# Designing a minibinder against a Lachnospiraceae MFS transporter

The target was an MFS transporter from Lachnospiraceae, possibly a single domain of it.

Target sequence: MRRKDREVTNIEEIYKVIDECSCCRIGFYDEGEVYILPMNFGYSVCDNSTILYFHTAKEGRKIGLIEKSENVGFEMDTGNKLNVAEVACSCSTSFKSIIGSGAISFVNDKTEKEFALQKIMSQSTKKDGWKFDDKMLESVCIFKILVNKMTCKVHK

Starting binder sequence: GESEDEEEEEELDSLFIFLFFFQYLIMFRANGGNLDVVIKEMKDDGFTDKQIEAIVKKIKKESEEQ

All structures and binding outcomes described here were computed, and none was measured experimentally.

## The binder's second helix

The first trial combined p.Phe18Tyr, p.Gln23Tyr, p.Ala30Ser and p.Asp45Gln. Binder Phe18 had rested on target Met121, Ala30 on Pro38, and Asp45 on Ala57, with a salt bridge to Lys62. Binder Gln23 had touched target Met39 and His55 and hydrogen-bonded to the Asn40 backbone. The variant was predicted to bind far less readily than the start. No reliable pose emerged, and no single mutation could be blamed.

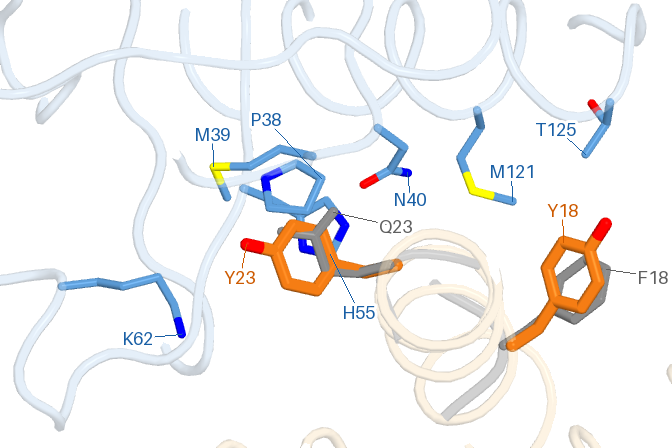
Mutations p.Gln23Tyr and p.Phe18Tyr laid onto the earlier pose, with old side chains gray, new ones orange, and target residues including Met39, His55 and Met121 blue. Each close-up shows one of several predicted models, with close polar atoms joined by dashes; a bond that most other predictions lack is treated as absent in the text.

The second trial, p.Leu19Gln, replaced a leucine lying against target His55, Leu117, Met121 and Met136. Modeling suggested a large loss of affinity. The binder could not be placed with confidence, probably because a polar amide was poorly suited to this largely hydrophobic patch.

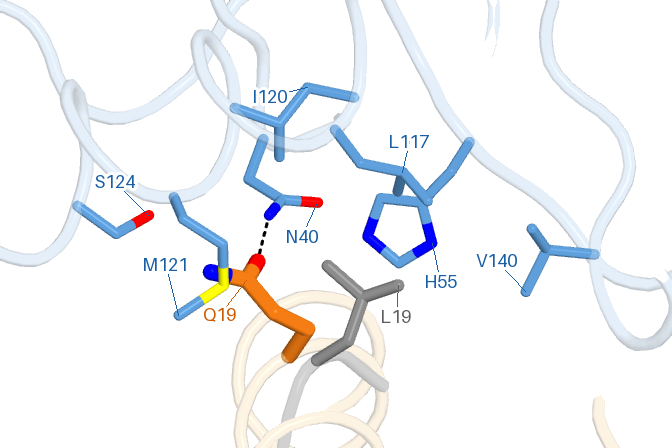
Mutation p.Leu19Gln among target His55, Leu117 and Met121.

In the third trial, p.Ile26Val shortened a side chain that had touched target Ser22, Cys23, Pro38 and Met39. This variant was predicted to associate more readily and became the best design so far. Val26 met target Cys23, Met39 and Asn40, suggesting that the smaller branched side chain fitted more comfortably while preserving nonpolar contact.

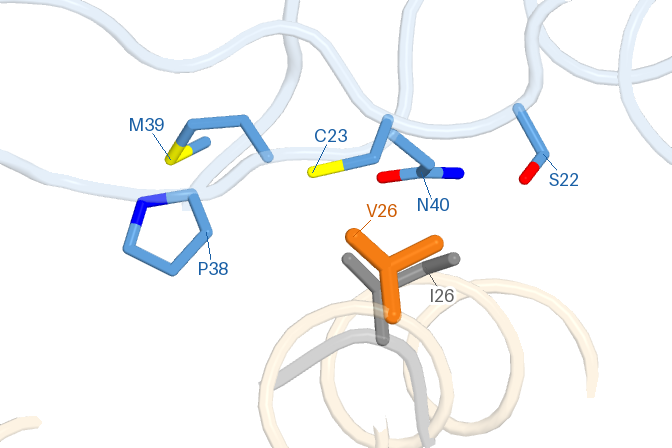
Mutation p.Ile26Val beside target Cys23, Pro38, Met39 and Asn40.

## Contacts around target Pro38, His55 and Lys62

The fourth trial introduced p.Leu12Ala, p.Leu15Phe, p.Ala30Val and p.Asp45Glu. The original residues had contacted, respectively, target Lys135, Phe132, Pro38, and both Ala57 and Lys62. The binder ended up with far worse predicted binding than the best design so far. Yet binder Phe15 additionally reached target Leu117 and Met136, Val30 added target Cys23, and Glu45 kept the salt bridge. Binder Leu19 lost target Met121, so the larger side chains may have disturbed neighboring packing, but the contacts did not clearly explain the loss.

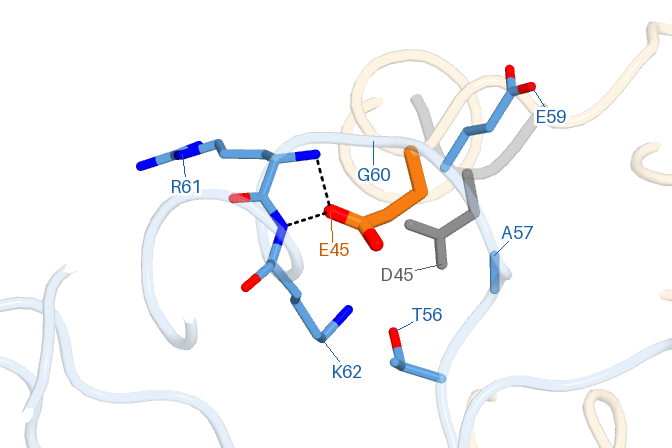
Mutation p.Asp45Glu near target Ala57, Arg61 and Lys62.

The fifth trial comprised p.Gln23Glu, p.Ala30Lys, p.Asp44Glu and p.Asp45Glu. In the best design so far, Gln23 hydrogen-bonded to target His55, Ala30 touched target Pro38, Asp44 bonded to the backbone of target Arg61, and Asp45 paired with target Lys62. So altered, the binder was expected to bind far less readily. It had no dependable pose. The new charges or the longer acidic side chains could have been responsible.

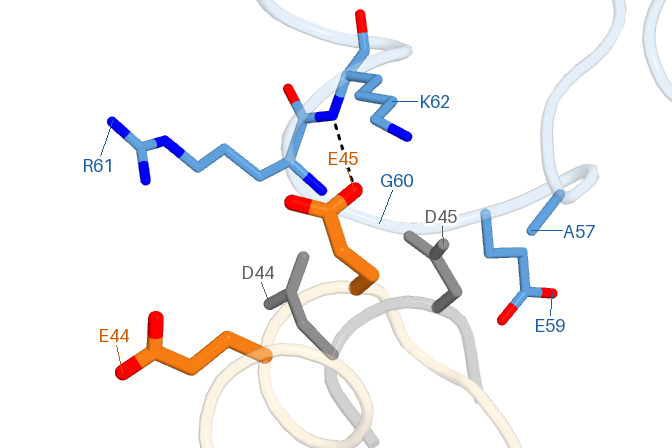
Mutations p.Asp45Glu and p.Asp44Glu near target Arg61 and Lys62.

The sixth trial made p.Gln23Asp alone, replacing the amide that bonded to both the backbone and side chain of target His55. Modeling indicated that the binder lost much of its affinity, and no convincing complex was obtained. Aspartate is shorter, charged and unable to donate a side-chain hydrogen bond. A need for glutamine's reach and neutral amide would also fit the earlier variants carrying tyrosine or glutamate here.

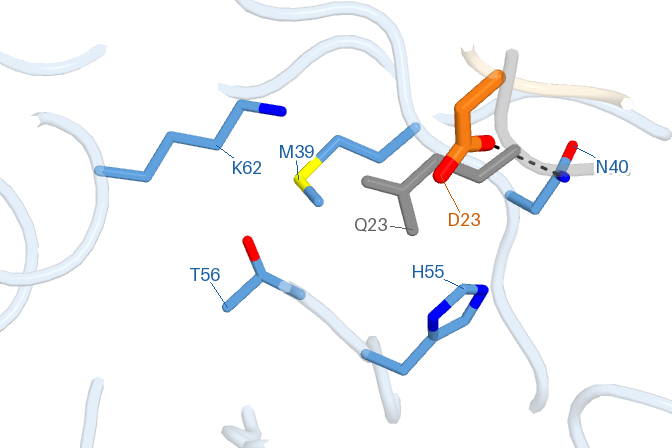
Mutation p.Gln23Asp beside target Met39, Asn40 and His55.

## The surface from target Trp130 to Val140

In the seventh trial, p.Phe16Met replaced a ring lying against target Met136 and Ser139. The variant was predicted to associate less readily than the best design so far. Met16 only grazed target Ser139 and Val140, suggesting that in this background the flexible chain did not reproduce the ring's packing.

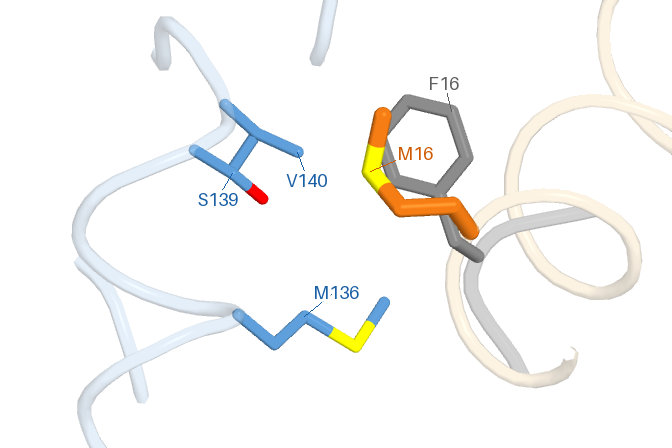
Mutation p.Phe16Met near target Met136, Ser139 and Val140.

The eighth trial, p.Phe16Trp, enlarged the same ring beside target Met136 and Ser139. The binder ended up with worse computed binding. Trp16 retained target Met136 and hydrogen-bonded to Ser139, while binder Phe18 lost target Trp130. The bulkier indole may have shifted the helix enough to offset the new bond.

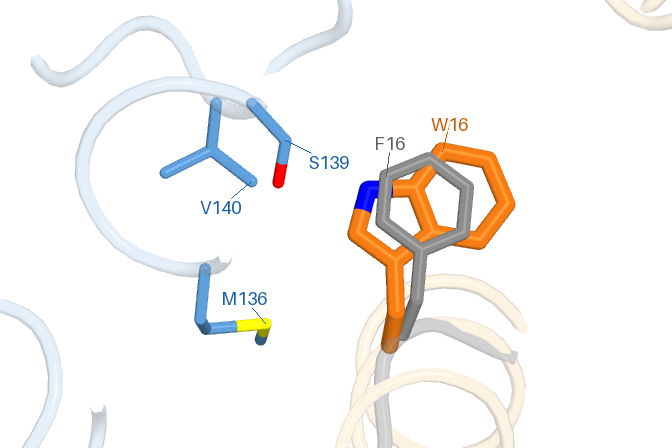
Mutation p.Phe16Trp near target Met136, Ser139 and Val140.

The ninth trial, p.Leu12Met, changed a binder loop residue that touched target Lys135. The binder was predicted to bind about as before, and the mutation was not kept. Met12 additionally reached target Asp133 and Met136, but these peripheral contacts apparently added little.

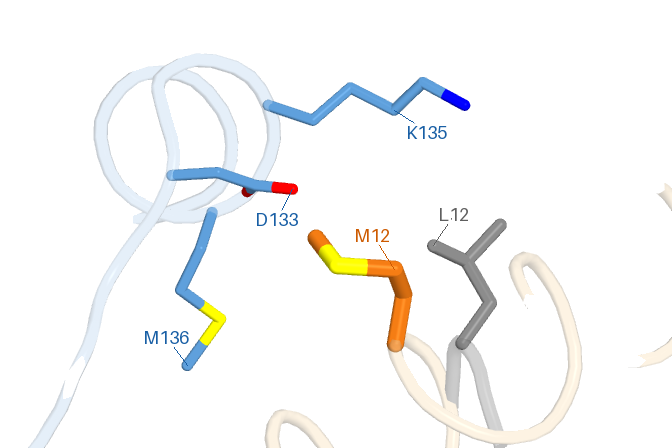
Mutation p.Leu12Met beside target Asp133, Lys135 and Met136.

In the tenth trial, p.Phe18Gln removed a ring that had rested on target Met121 and Trp130. Modeling suggested that the binder gained affinity, and the mutation joined p.Ile26Val in the best design so far. Gln18 made no persistent target contact, so the contacts did not explain the gain. Removing the ring may have let the helix settle more favorably.

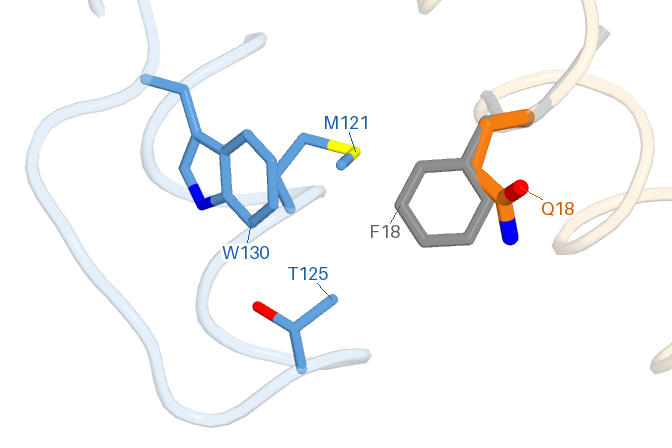
Mutation p.Phe18Gln near target Met121, Thr125 and Trp130.

The eleventh trial, p.Asp13Asn, neutralized a binder loop residue with no stable target contact. The variant was expected to associate about as readily as the best design so far and was not adopted. Asn13 likewise found no steady partner, suggesting that this charge mattered little.

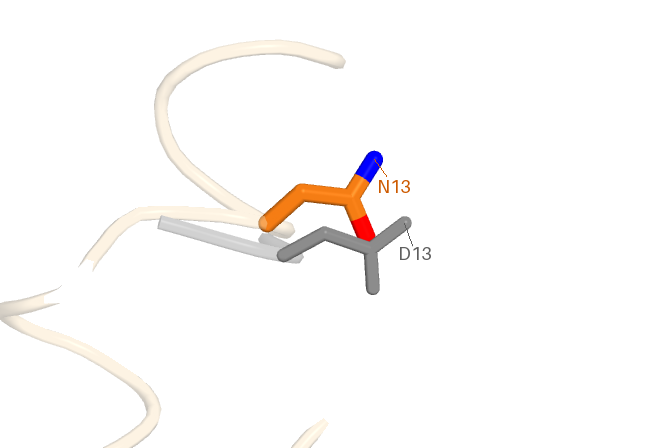
Mutation p.Asp13Asn, with no target residue close enough to be drawn.

## Target His55 to Lys62 and the neighboring surfaces

The twelfth trial combined p.Phe16Tyr, p.Phe20Leu, p.Glu41Pro and p.Gly46Ala. Binder Phe16 had touched target Ser139 and Val140, and Phe20 had covered target His55, Thr56, Ala57 and Val140. Binder Glu41 had paired with target Lys62, while Gly46 had brushed target Glu59. Predicted binding ended up far worse, with no trustworthy pose. Proline within a helix and loss of the ring at position 20 were plausible causes, although neither was isolated.

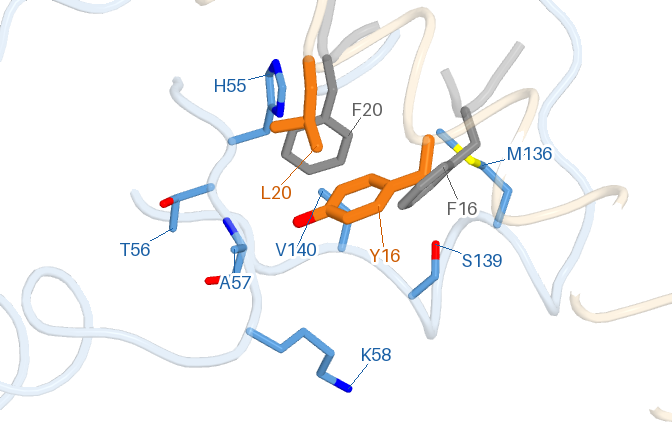
Mutations p.Phe16Tyr and p.Phe20Leu near target His55, Ala57, Ser139 and Val140.

The thirteenth trial, p.Phe20Trp, enlarged the ring over target His55, Thr56, Ala57 and Val140. The binder was predicted to bind much as before, leaving the best design so far unchanged. Trp20 kept the same partners, suggesting room for either aromatic residue. Elsewhere, binder Glu11 gained a salt bridge to target Lys135 and Leu15 reached target Met121, while Phe16 lost target Ser139 and Val140.

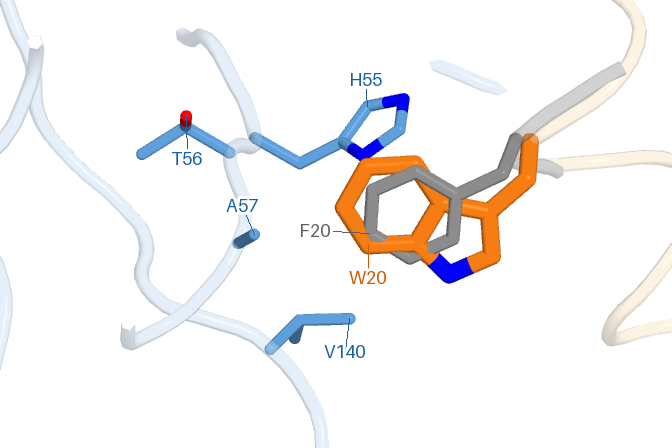
Mutation p.Phe20Trp against target His55, Thr56, Ala57 and Val140.

In the fourteenth trial, p.Glu41Ala removed a carboxylate that formed a salt bridge with target Lys62. Modeling suggested that the binder lost affinity. Ala41 made no lasting contact, and the hydrogen bonds from binder Gln23 and Asp44 to the backbones of target Asn40 and Arg61 also disappeared. The charge pair therefore probably helped to position the binder.

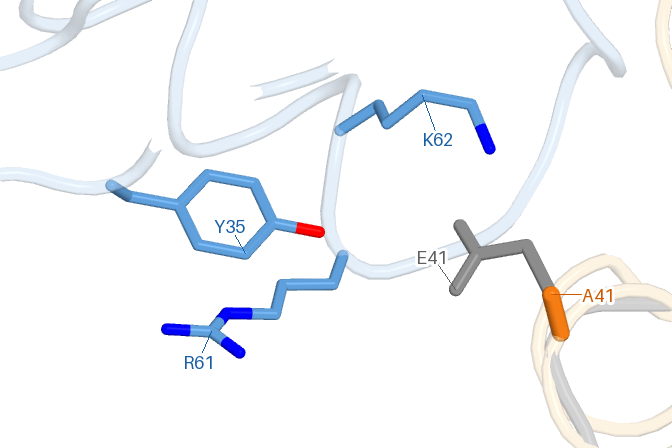
Mutation p.Glu41Ala near target Tyr35, Arg61 and Lys62.

The fifteenth trial brought together p.Asp13Asn, p.Phe16Met, p.Phe20Trp and p.Phe22His. Binder Asp13 had lacked a steady partner, Phe16 had touched target Ser139 and Val140, and Phe20 had covered target His55 to Ala57 and Val140. Binder Phe22 had rested on target Met121, Ser124 and Thr125. The variant was predicted to associate more readily, and all four mutations entered the best design so far.

Binder Asn13 now grazed target Met136, Met16 lay against target Phe132 and Met136, and Trp20 retained its predecessor's partners. Binder His22 stayed on target Ser124 and Thr125, whose hydroxyl groups may suit a more polar ring, and Gln18 reached target Met121. Individually, p.Asp13Asn and p.Phe20Trp had been neutral, and p.Phe16Met had been unfavorable while Phe18 was present. Because p.Phe22His was never tried alone, the gain could be assigned only to the combination.

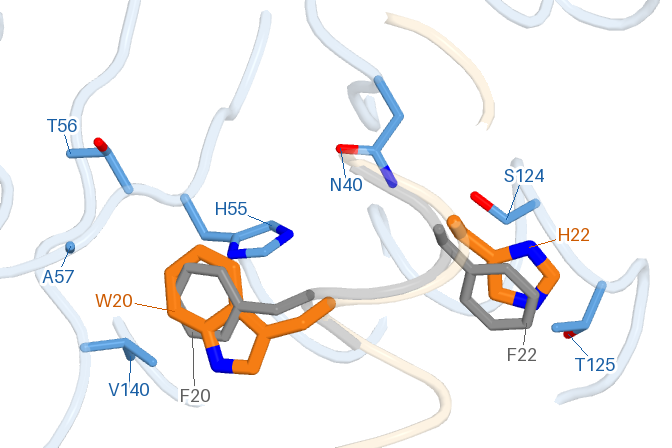
Mutations p.Phe20Trp and p.Phe22His near target His55, Ala57, Ser124 and Thr125.

The sixteenth trial, p.Met27Tyr, replaced a side chain that only skimmed target Pro38. The binder ended up with about the same predicted binding, and methionine was retained. Tyr27 lay more fully against target Pro38, but this extra packing apparently contributed little.

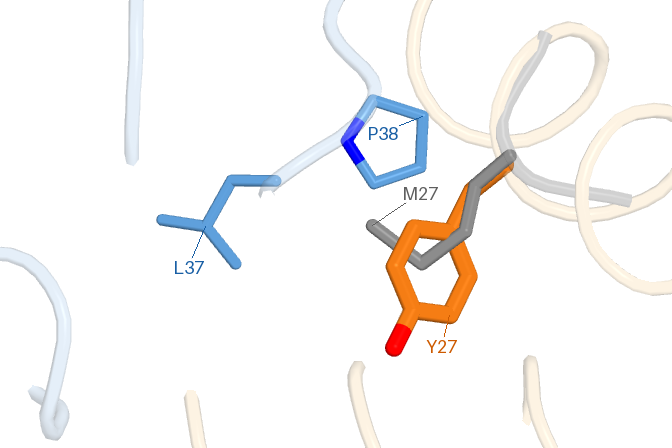
Mutation p.Met27Tyr beside target Leu37 and Pro38.

The seventeenth trial combined p.Leu15Glu, p.Gln18Leu, p.Trp20Phe and p.Met42Ala. Binder Leu15 had contacted target Trp130, Phe132 and Met136, and Gln18 had touched target Met121 and Trp130. Binder Trp20 had covered target His55 to Ala57 and Val140, whereas Met42 had no steady partner. With these mutations, the binder was expected to bind far less readily.

Binder Glu15 kept only target Met136, Phe20 lost target Val140, and Met16 lost target Phe132. Contacts at binder positions 18 and 42 were unchanged. A carboxylate facing a hydrophobic patch was a plausible cause, though its effect was not separated from the others.

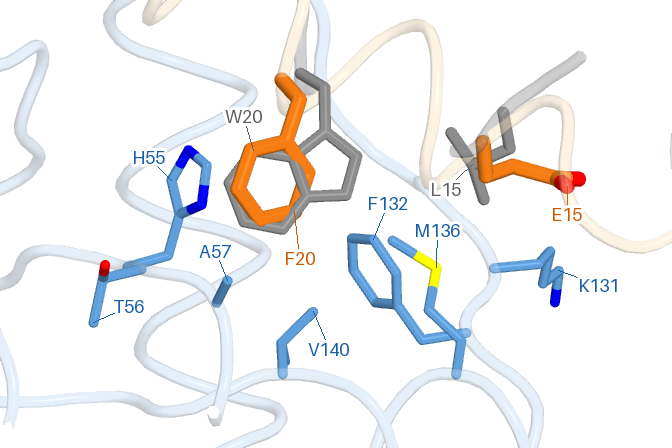
Mutations p.Trp20Phe and p.Leu15Glu near target His55, Phe132, Met136 and Val140.

## The interface as a whole

The best design overall came from the fifteenth trial and carried p.Asp13Asn, p.Phe16Met, p.Phe18Gln, p.Phe20Trp, p.Phe22His and p.Ile26Val. It was predicted to bind far better than the start, with a confidently modeled interface.

Final binder sequence: GESEDEEEEEELNSLMIQLWFHQYLVMFRANGGNLDVVIKEMKDDGFTDKQIEAIVKKIKKESEEQ

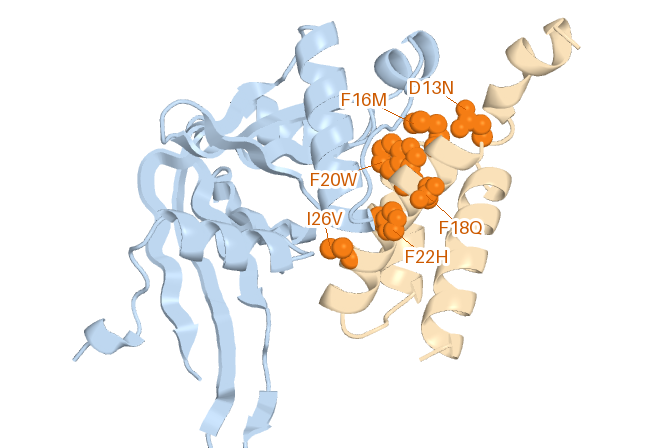
The final complex, with the target pale blue, the binder pale orange and side chains differing from the start as orange spheres.

The predictions favored a largely hydrophobic face on the binder's second helix: Leu15 against target Trp130 and Phe132, Leu19 against target Leu117 and Met121, phenylalanine or tryptophan at position 20 over target His55 to Ala57, and a compact Val26 beside target Cys23 and Met39. Glutamine was preferred to phenylalanine at binder position 18, while Met16 and His22 were supported only as part of a combination. The favored polar contacts joined binder Gln23 to target His55, and the acidic Glu41, Asp44 and Asp45 of the third helix to target Arg61 and Lys62.

The predictions argued against a polar residue at binder position 19, aspartate at 23, tryptophan at 16 and removal of the acid at 41. Less certainly, because these changes came with others, they also disfavored a charge at position 15 and proline within the third helix.